Scientist: The target is a coil containing protein from unclassified Caudoviricetes, possibly just one domain of it: MNSLKIKTAIRCETCGDKIKRTKTIKVTASSEQEAKTEAANKIQAWKETLKGQDCAFCKRIKKELAE

The starting nanobody, numbered sequentially like the target, is: EVQLLESGGGLVQAGDSLRLSCAASGRTYSLFYMGWFRQAPGKEREFVAAIDVRVGTPYYADSVKGRFTISRDNAKNTVYLQMNSLKPEDTAIYYCAADSYYNVDEDFGPDFFDYWGQGTQVTVSS

Predicted complex (target, then binder):
Amino acid sequence: MNSLKIKTAIRCETCGDKIKRTKTIKVTASSEQEAKTEAANKIQAWKETLKGQDCAFCKRIKKELAE
Amino acid sequence: EVQLLESGGGLVQAGDSLRLSCAASGRTYSLFYMGWFRQAPGKEREFVAAIDVRVGTPYYADSVKGRFTISRDNAKNTVYLQMNSLKPEDTAIYYCAADSYYNVDEDFGPDFFDYWGQGTQVTVSS
């Protein structure tokens, strides 16, 4: 089982500023080909979870306005 | 964490070659990339070259392809930037950079890299 630290850049939903996101994924497949496929699938699934996120500044502003 | 030390900068004439070195120390076993950025006066820091330190795959900015070569000495945790056919527009402070994450976008902006050296000056006179 191998761990892979991955990083991507996304855009804040509100202001459009570039933000970095990171994750450690585990790749459990025993063959090289299956491991590449597993990693690609996990990377894609992870990137889907990042859609629509705000940067720390915009999150803070929205929280302050809701108070 | 990781410390980076650049060397090899200097003053050269247009057409000359120069070799920069960057030695990494600390938790170097976790590194995925090492590379070089440069910053000329009044300009933003720009990507020059990077290498995947695990397998040796190089990446270059279009402005330096064919003139610059990045390489790695695995035994010394050191990367080199061989700069050939230097032009006055190559004048800049050159920074070594490193990062521990796989860049799934392969888009090498300065914001991607977490570790930085102090910089070394390269001046190319006409």
């Amino acid at each position: 089982m191998n761990s892979l630290k991955i990083k991507t850049a996304i855009r804040c939903e509100t202001c459009g500023d570039k933000i970095k996101r990171t994750k450690t994924i585990k790749v459990t497949a025993s063959s090289e080909q299956e491991a590449k496929t597993e990693a690609a699938n996990k990377i894609q699934a992870w990137k889907e979870t990042l859609k629509g996120q705000d940067c720390a500044f915009c999150k803070r502003i929205k929280k302050e306005l809701a108070e | 964490e990781v410390q980076l030390l650049e060397s090899g900068g200097g003053l050269v004439q247009a057409g000359d070659s120069l070799r920069l070195s960057c030695a990494a120390s600390g938790r170097t076993y976790s590194l995925f990339y090492m590379g070089w950025f440069r910053q000329a006066p009044g300009k933003e820091r720009e990507f020059v070259a990077a290498i995947d330190v695990r397998v040796g795959t190089p990446y270059y900015a279009d402005s330096v392809k064919g003139r610059f070569t990045i390489s790695r000495d695995n035994a010394k945790n050191t990367v080199y930037l061989q700069m050939n056919s230097l032009k006055p527009e190559d004048t800049a402070i050159y920074y070594c950079a490193a990062d521990s994450y796989y860049n799934v976008d392969e888009d090498f902006g300065p914001d991607f890299f977490d570790y930085w050296g102090q910089g070394t000056q390269v001046t190319v006179s006409s």

Colleague: Every structure and binding outcome here is computed rather than measured.

Scientist: The first candidate combines F32I, Y101W and D105V. The binder's Phe32, in CDR1, grazes target Leu4. In CDR3, Tyr101 rests on target Lys5, Ile6, Lys7 and Thr22, while Asp105 hydrogen-bonds to Thr8 and the Ala9 backbone and forms a salt bridge with Lys47. How would these replacements change the predicted interaction?

Colleague: They would weaken it greatly, leaving no reliable pose. Valine cannot make aspartate's polar contacts, which may contribute, but the effects of the replacements cannot be separated.

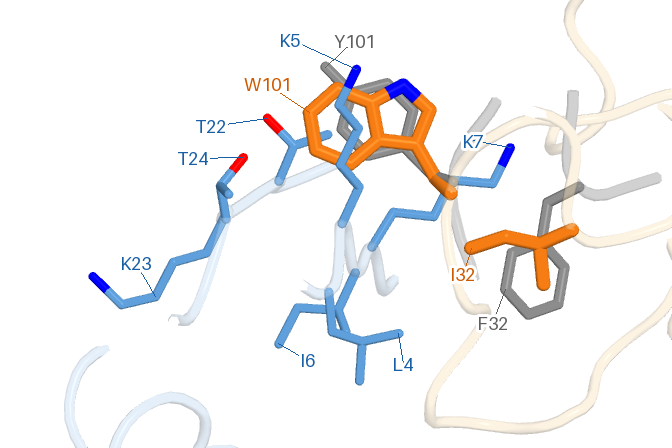
Y101W and F32I near target Leu4, Lys5, Ile6, Lys7 and Thr22, with old side chains gray, new ones orange and target residues blue. These views use one predicted model apiece and draw its polar contacts as dashes; a bond that most other predictions lack is treated as absent in the text.

Scientist: The binder's Val104 sits against Ile6 and Thr8 in a target strand and Ile43 in a helix, and its backbone hydrogen-bonds to that of Lys7. Does V104W sacrifice predicted binding strength?

Colleague: Yes, a great deal, and no dependable pose emerges. Tryptophan is probably too bulky to fit between strand and helix while keeping the backbones paired.

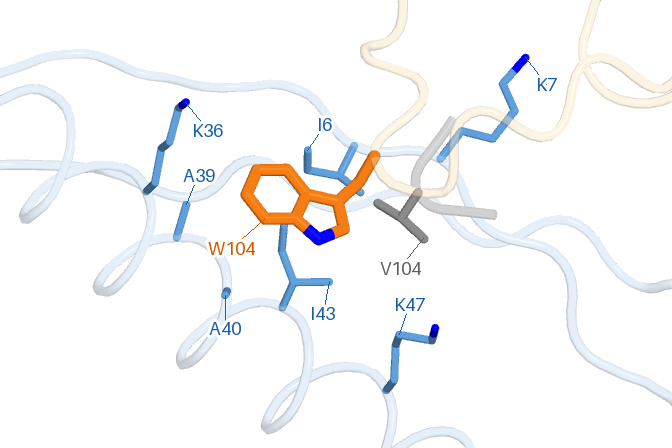
V104W with target Ile6, Lys7, Ile43 and Lys47.

Scientist: Take D99Y, S100Q and V104Y together, all in CDR3. Asp99 forms a salt bridge with target Lys7, Ser100 brushes Lys5, and Val104 has the contacts just described. Is the binder predicted to attach better?

Colleague: No, far less well, and its placement is uncertain. Losing a charge pair and putting another large ring at 104 could both hurt, though neither is isolated here.

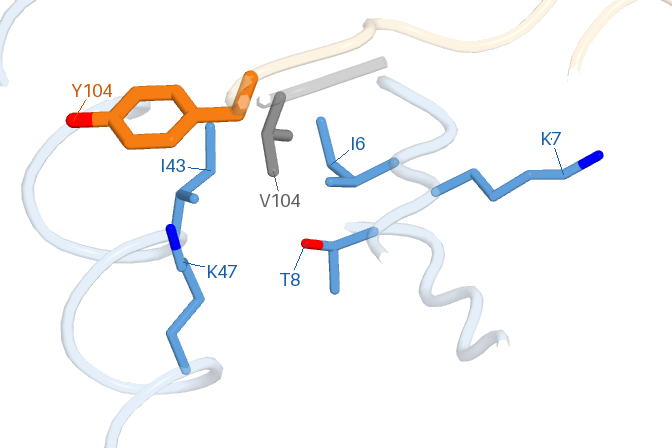
V104Y with target Ile6, Lys7, Thr8 and Ile43.

Scientist: Does D99S alone, removing the acid paired with target Lys7, bring stronger predicted binding than the working design?

Colleague: No, binding is predicted to weaken, again without a trustworthy pose, so we keep the starting sequence. Neutral serine cannot replace the salt bridge, which suggests that Lys7 needs a negative partner here.

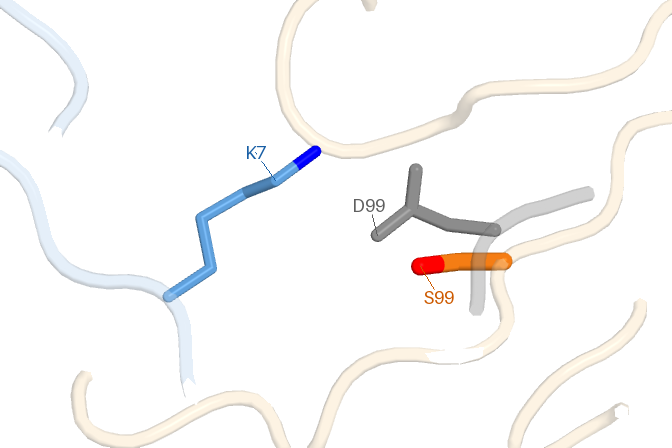
D99S with target Lys7.

Scientist: Pro110 in the binder's CDR3 has no lasting contact with the target. How would you characterise the impact of P110A on the bound state?

Colleague: The modelled bound state is stabilised, and this becomes the working design. Alanine makes no lasting contact either, so contacts don't explain the gain. Perhaps removing proline's backbone constraint lets the loop settle more comfortably.

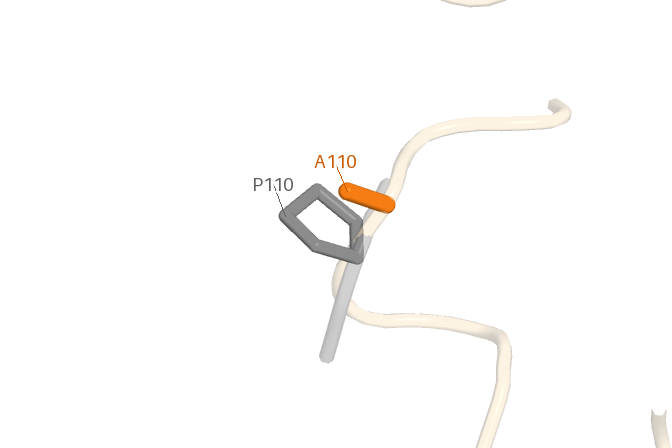
P110A, with no target residue close enough to draw.

Scientist: Nearby, the binder's Phe112 lies against target Lys7 and hydrogen-bonds to it through the backbone. How would F112M change the interaction?

Colleague: It is predicted to strengthen it, so Met112 joins Ala110 in the working design. Methionine keeps both interactions and also reaches target Ala9 and Lys20. Its flexible chain probably fits along the hydrocarbon stems of the lysines better than a rigid ring.

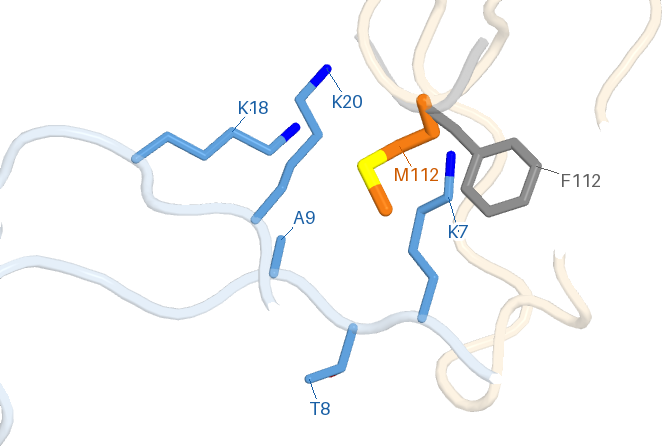
F112M with target Lys7, Ala9 and Lys20.

Scientist: Does Y101H sacrifice modelled strength? The binder's tyrosine covers target Lys5, Ile6, Lys7 and Thr22.

Colleague: No, predicted strength is preserved, though without a gain Tyr101 stays. Histidine covers the same residues, suggesting that a smaller flat ring can do the job.

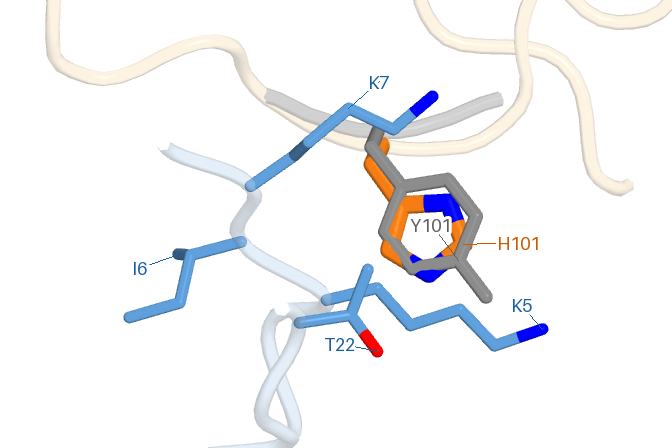
Y101H with target Lys5, Ile6, Lys7 and Thr22.

Scientist: Consider S30D, S100K and N103L together. The binder's Ser30, in CDR1, has no stable contact, while Ser100 and Asn103 only skim target Lys5 and Lys7, respectively. Is attachment expected to improve?

Colleague: Yes, the binder is predicted to attach better, and all three enter the working design. Asp30 forms a salt bridge with Lys5, Leu103 settles against Lys7, and Lys100 still only skims Lys5. Lysine offers a charged tip and a greasy stem, so both the acid and the leucine plausibly help, but no single replacement can take the credit.

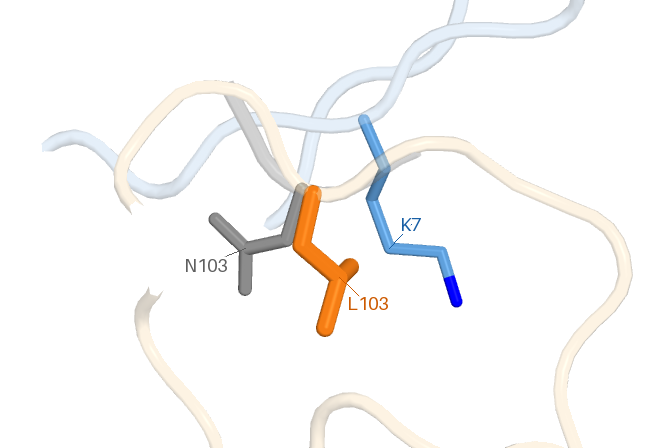
N103L with target Lys7.

Scientist: In this new background, the binder's Tyr101 still rests on target Lys5, Ile6, Lys7 and Thr22. Does Y101H now bring stronger predicted binding?

Colleague: No, it roughly matches the working design, which keeps tyrosine. Histidine again holds the same contacts, so the tyrosine hydroxyl seems dispensable.

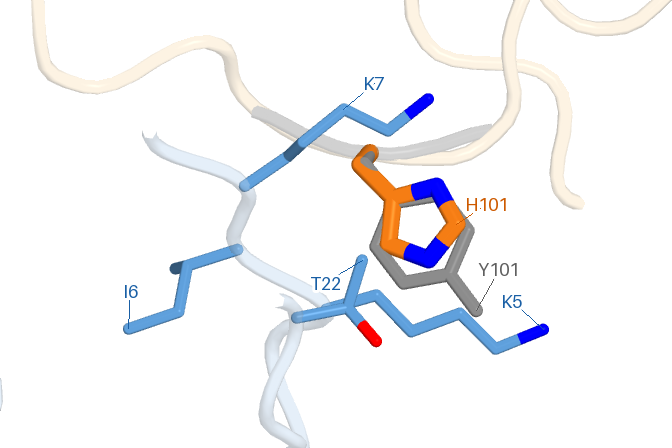
Y101H in the updated binder, with target Lys5, Ile6, Lys7 and Thr22.

Scientist: In the working design, Asp107 of CDR3 forms a salt bridge with target Lys18. What does D107E do to the bound state?

Colleague: It is essentially unaltered in the prediction, and Asp107 stays. The longer glutamate finds no steady partner, and the binder's Asp105 loses its hydrogen bond to the target's Ala9 backbone. Neither contact appears essential, at least while an acid remains at 107.

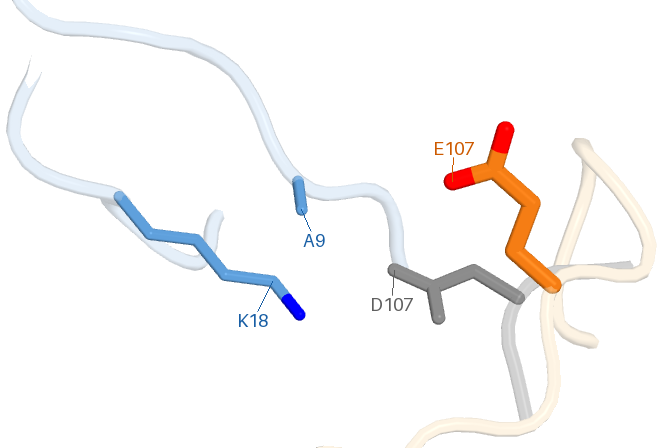
D107E with target Ala9 and Lys18.

Scientist: How would D107G, removing the side chain that pairs with target Lys18, change the interaction?

Colleague: It would be expected to weaken it, so glycine is not kept. Position 107 loses contact, the binder's Asp105 loses its hydrogen bonds to Thr8 and Ala9, and its Tyr102 slips off Ile43. Glycine may loosen the loop, besides removing negative charge near a lysine-rich surface.

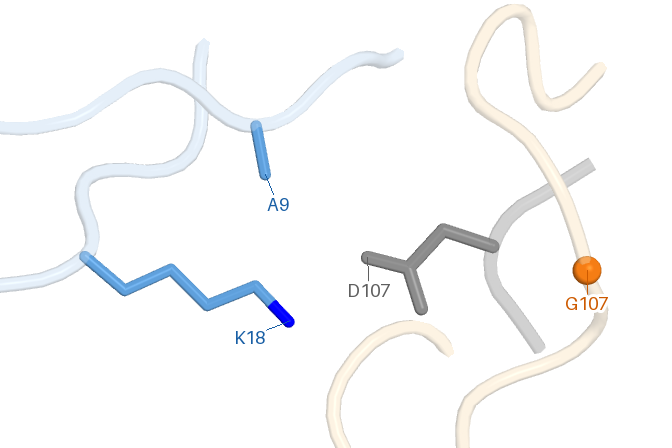
D107G with target Ala9 and Lys18.

Scientist: Does D107W, putting a large ring in place of that same partner of Lys18, sacrifice predicted strength?

Colleague: Yes, predicted strength falls sharply. Tryptophan lies against target Ala9 and Lys18, but the salt bridge is gone, as is the bond from binder Asp105 to Ala9. Since only glutamate is tolerated among these replacements, charge seems to matter more here than added contact area.

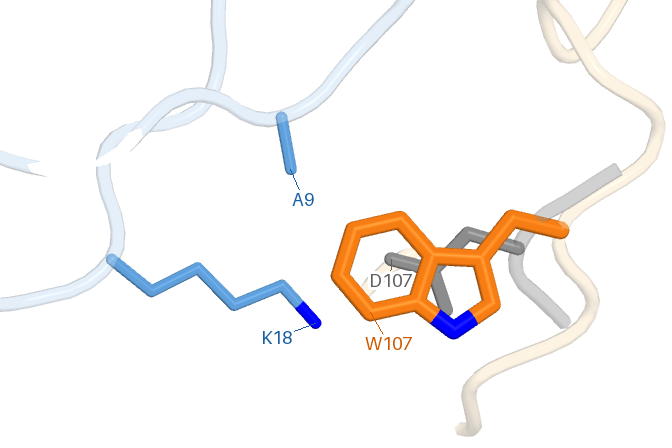
D107W with target Ala9 and Lys18.

Scientist: Next along the binder's loop, Phe108 makes no persistent contact with the target. After F108Y, is attachment predicted to be better?

Colleague: No, about as before, so Phe108 remains. Tyrosine also stays clear of the target, and its hydroxyl apparently has nothing there to bond with.

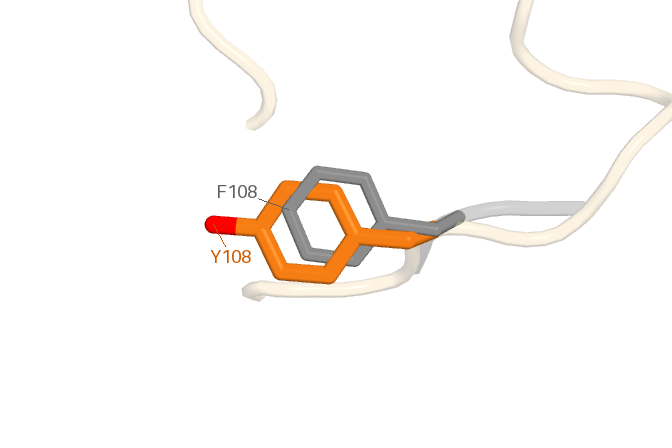
F108Y, with no target residue near enough to show.

Scientist: The binder's Leu103 leans on target Lys7. Does L103Y bring stronger modelled binding?

Colleague: No, predicted binding stays about level, and leucine is retained. Tyrosine also leans on Lys7, although binder Tyr102 loses touch with Ile43, and Met112 with Ala9. Either side chain seems able to cover the lysine's stem.

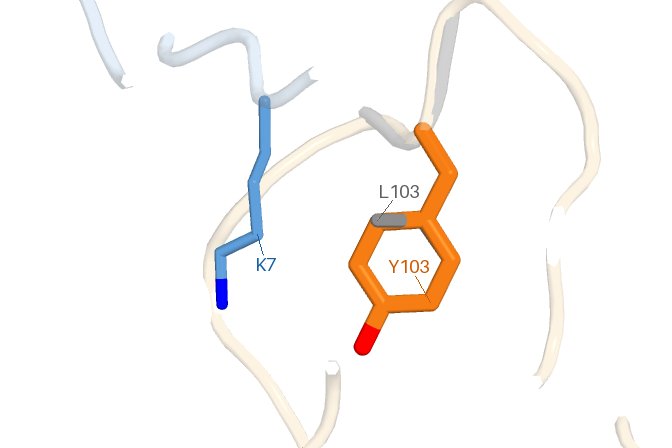
L103Y with target Lys7.

Scientist: How does Y101V affect the bound state? It removes the binder's ring from target Lys5, Ile6, Lys7 and Thr22.

Colleague: The computed bound state is strongly destabilised. Valine still touches Lys5, Ile6 and Lys7 but misses Thr22. The binder also loses the Asp30 salt bridge to Lys5, the Phe32 contact with Leu4 and the Asp105 bond to Ala9. Given that histidine is tolerated, a short, branched side chain probably lacks the reach and flat face needed to seat the binder.

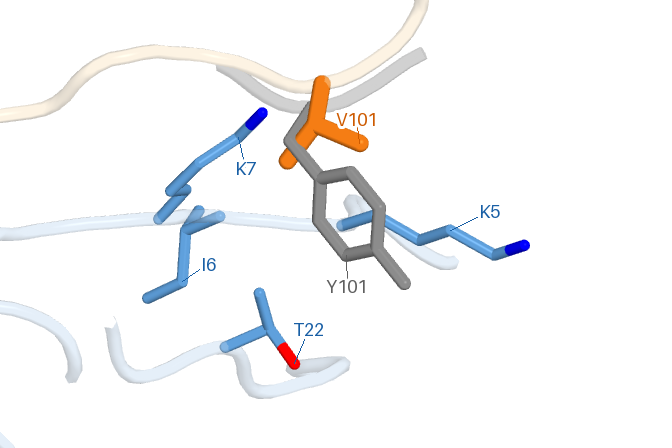
Y101V with target Lys5, Ile6, Lys7 and Thr22.

Scientist: The binder's Tyr102 nestles against target Leu4, Ile6 and Ile43, with backbone-to-backbone hydrogen bonds to Lys5 and Lys7. How would Y102D change the interaction?

Colleague: It is predicted to weaken it severely. Aspartate keeps only the backbone bond to Lys7. Elsewhere, binder Phe32 leaves Leu4, Val104 stops resting on Thr8, and Asp105 loses its bond to Ala9. This patch is hydrophobic, so a small charged group probably suits it poorly, however many lysines lie nearby.

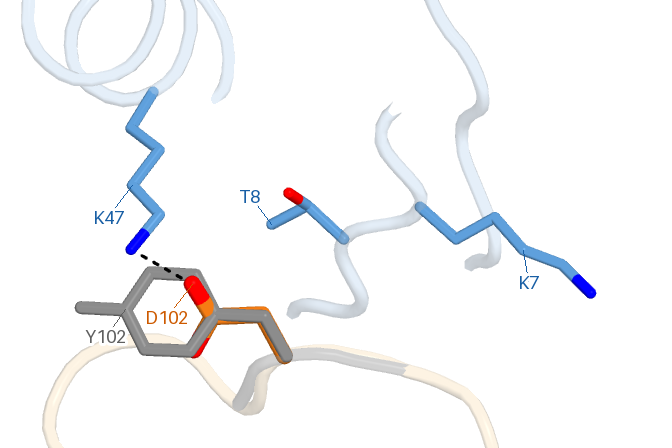
Y102D, with the old binder laid onto the new pose, near target Lys7, Thr8 and Lys47.

Scientist: Arg54, in the binder's CDR2, makes only glancing contact with target Leu4. Does R54Q sacrifice predicted strength?

Colleague: No, it is preserved in the model, and the working design keeps arginine. Glutamine has no steady contact, so that light touch probably contributes little.

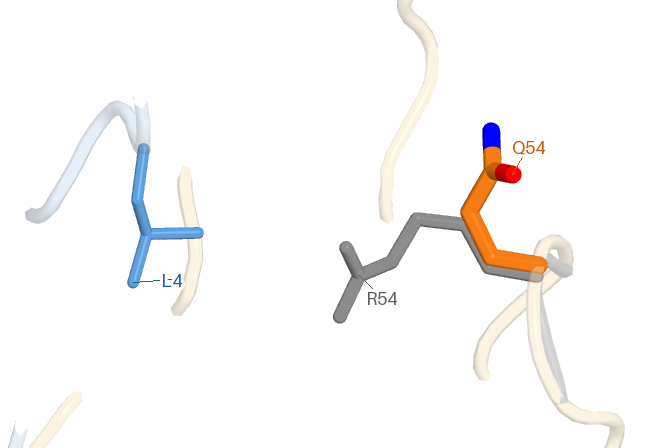
R54Q with target Leu4.

Scientist: In the working design, Phe32 now sits against target Leu4. After F32V, is the binder expected to attach better?

Colleague: No, it is predicted to attach less well, so Phe32 stays. Valine no longer reaches Leu4, and binder Tyr102 loses contact with Ile43. The phenylalanine ring may both cover Leu4 and help hold CDR3 in place.

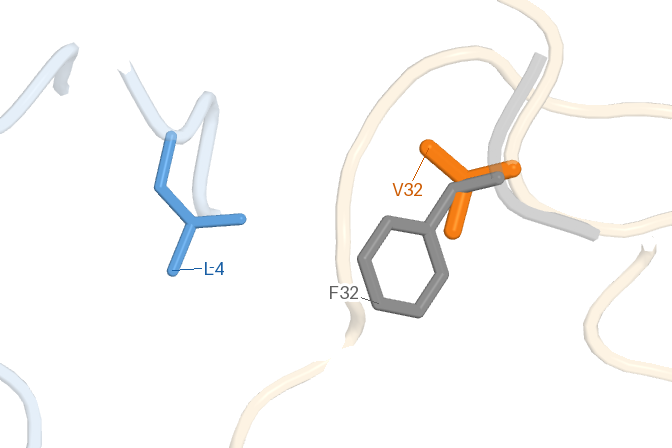
F32V with target Leu4.

Scientist: Which design comes out best overall?

Colleague: The one carrying S30D, S100K, N103L, P110A and F112M. It is predicted to bind far better than the start, with a confidently modelled interface. Its sequence is: EVQLLESGGGLVQAGDSLRLSCAASGRTYDLFYMGWFRQAPGKEREFVAAIDVRVGTPYYADSVKGRFTISRDNAKNTVYLQMNSLKPEDTAIYYCAADKYYLVDEDFGADMFDYWGQGTQVTVSS

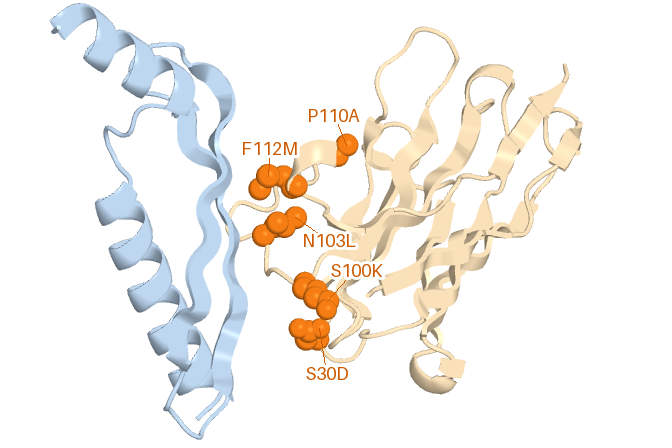
The final complex, with the target pale blue, the binder pale orange and side chains that differ from the start as orange spheres.

Scientist: What does this target want from a binder?

Colleague: The predictions favor a CDR3 that pairs with the target strand at Lys5 and Lys7, through the backbone of binder residues 102 and 104. Around that pairing, they favor a flat ring at 101, tyrosine or histidine, and hydrophobic cover for target Leu4, Ile6 and Ile43 from Phe32, Tyr102 and a compact Val104. Flexible methionine at 112 and leucine or tyrosine at 103 suit the lysine stems, and alanine is preferred to proline at 110.

They also favor acids facing the lysines, with the clearest evidence at binder positions 99 and 107, near Lys7 and Lys18. Binder Asp30, Asp105, Asp111 and Asp114 pair with target Lys5, Lys47, Lys18 and Lys7, respectively, though their individual contributions are untested. The predictions argue against large rings at 104, valine at 32 or 101, aspartate at 102, and losing the negative charge at 99 or 107.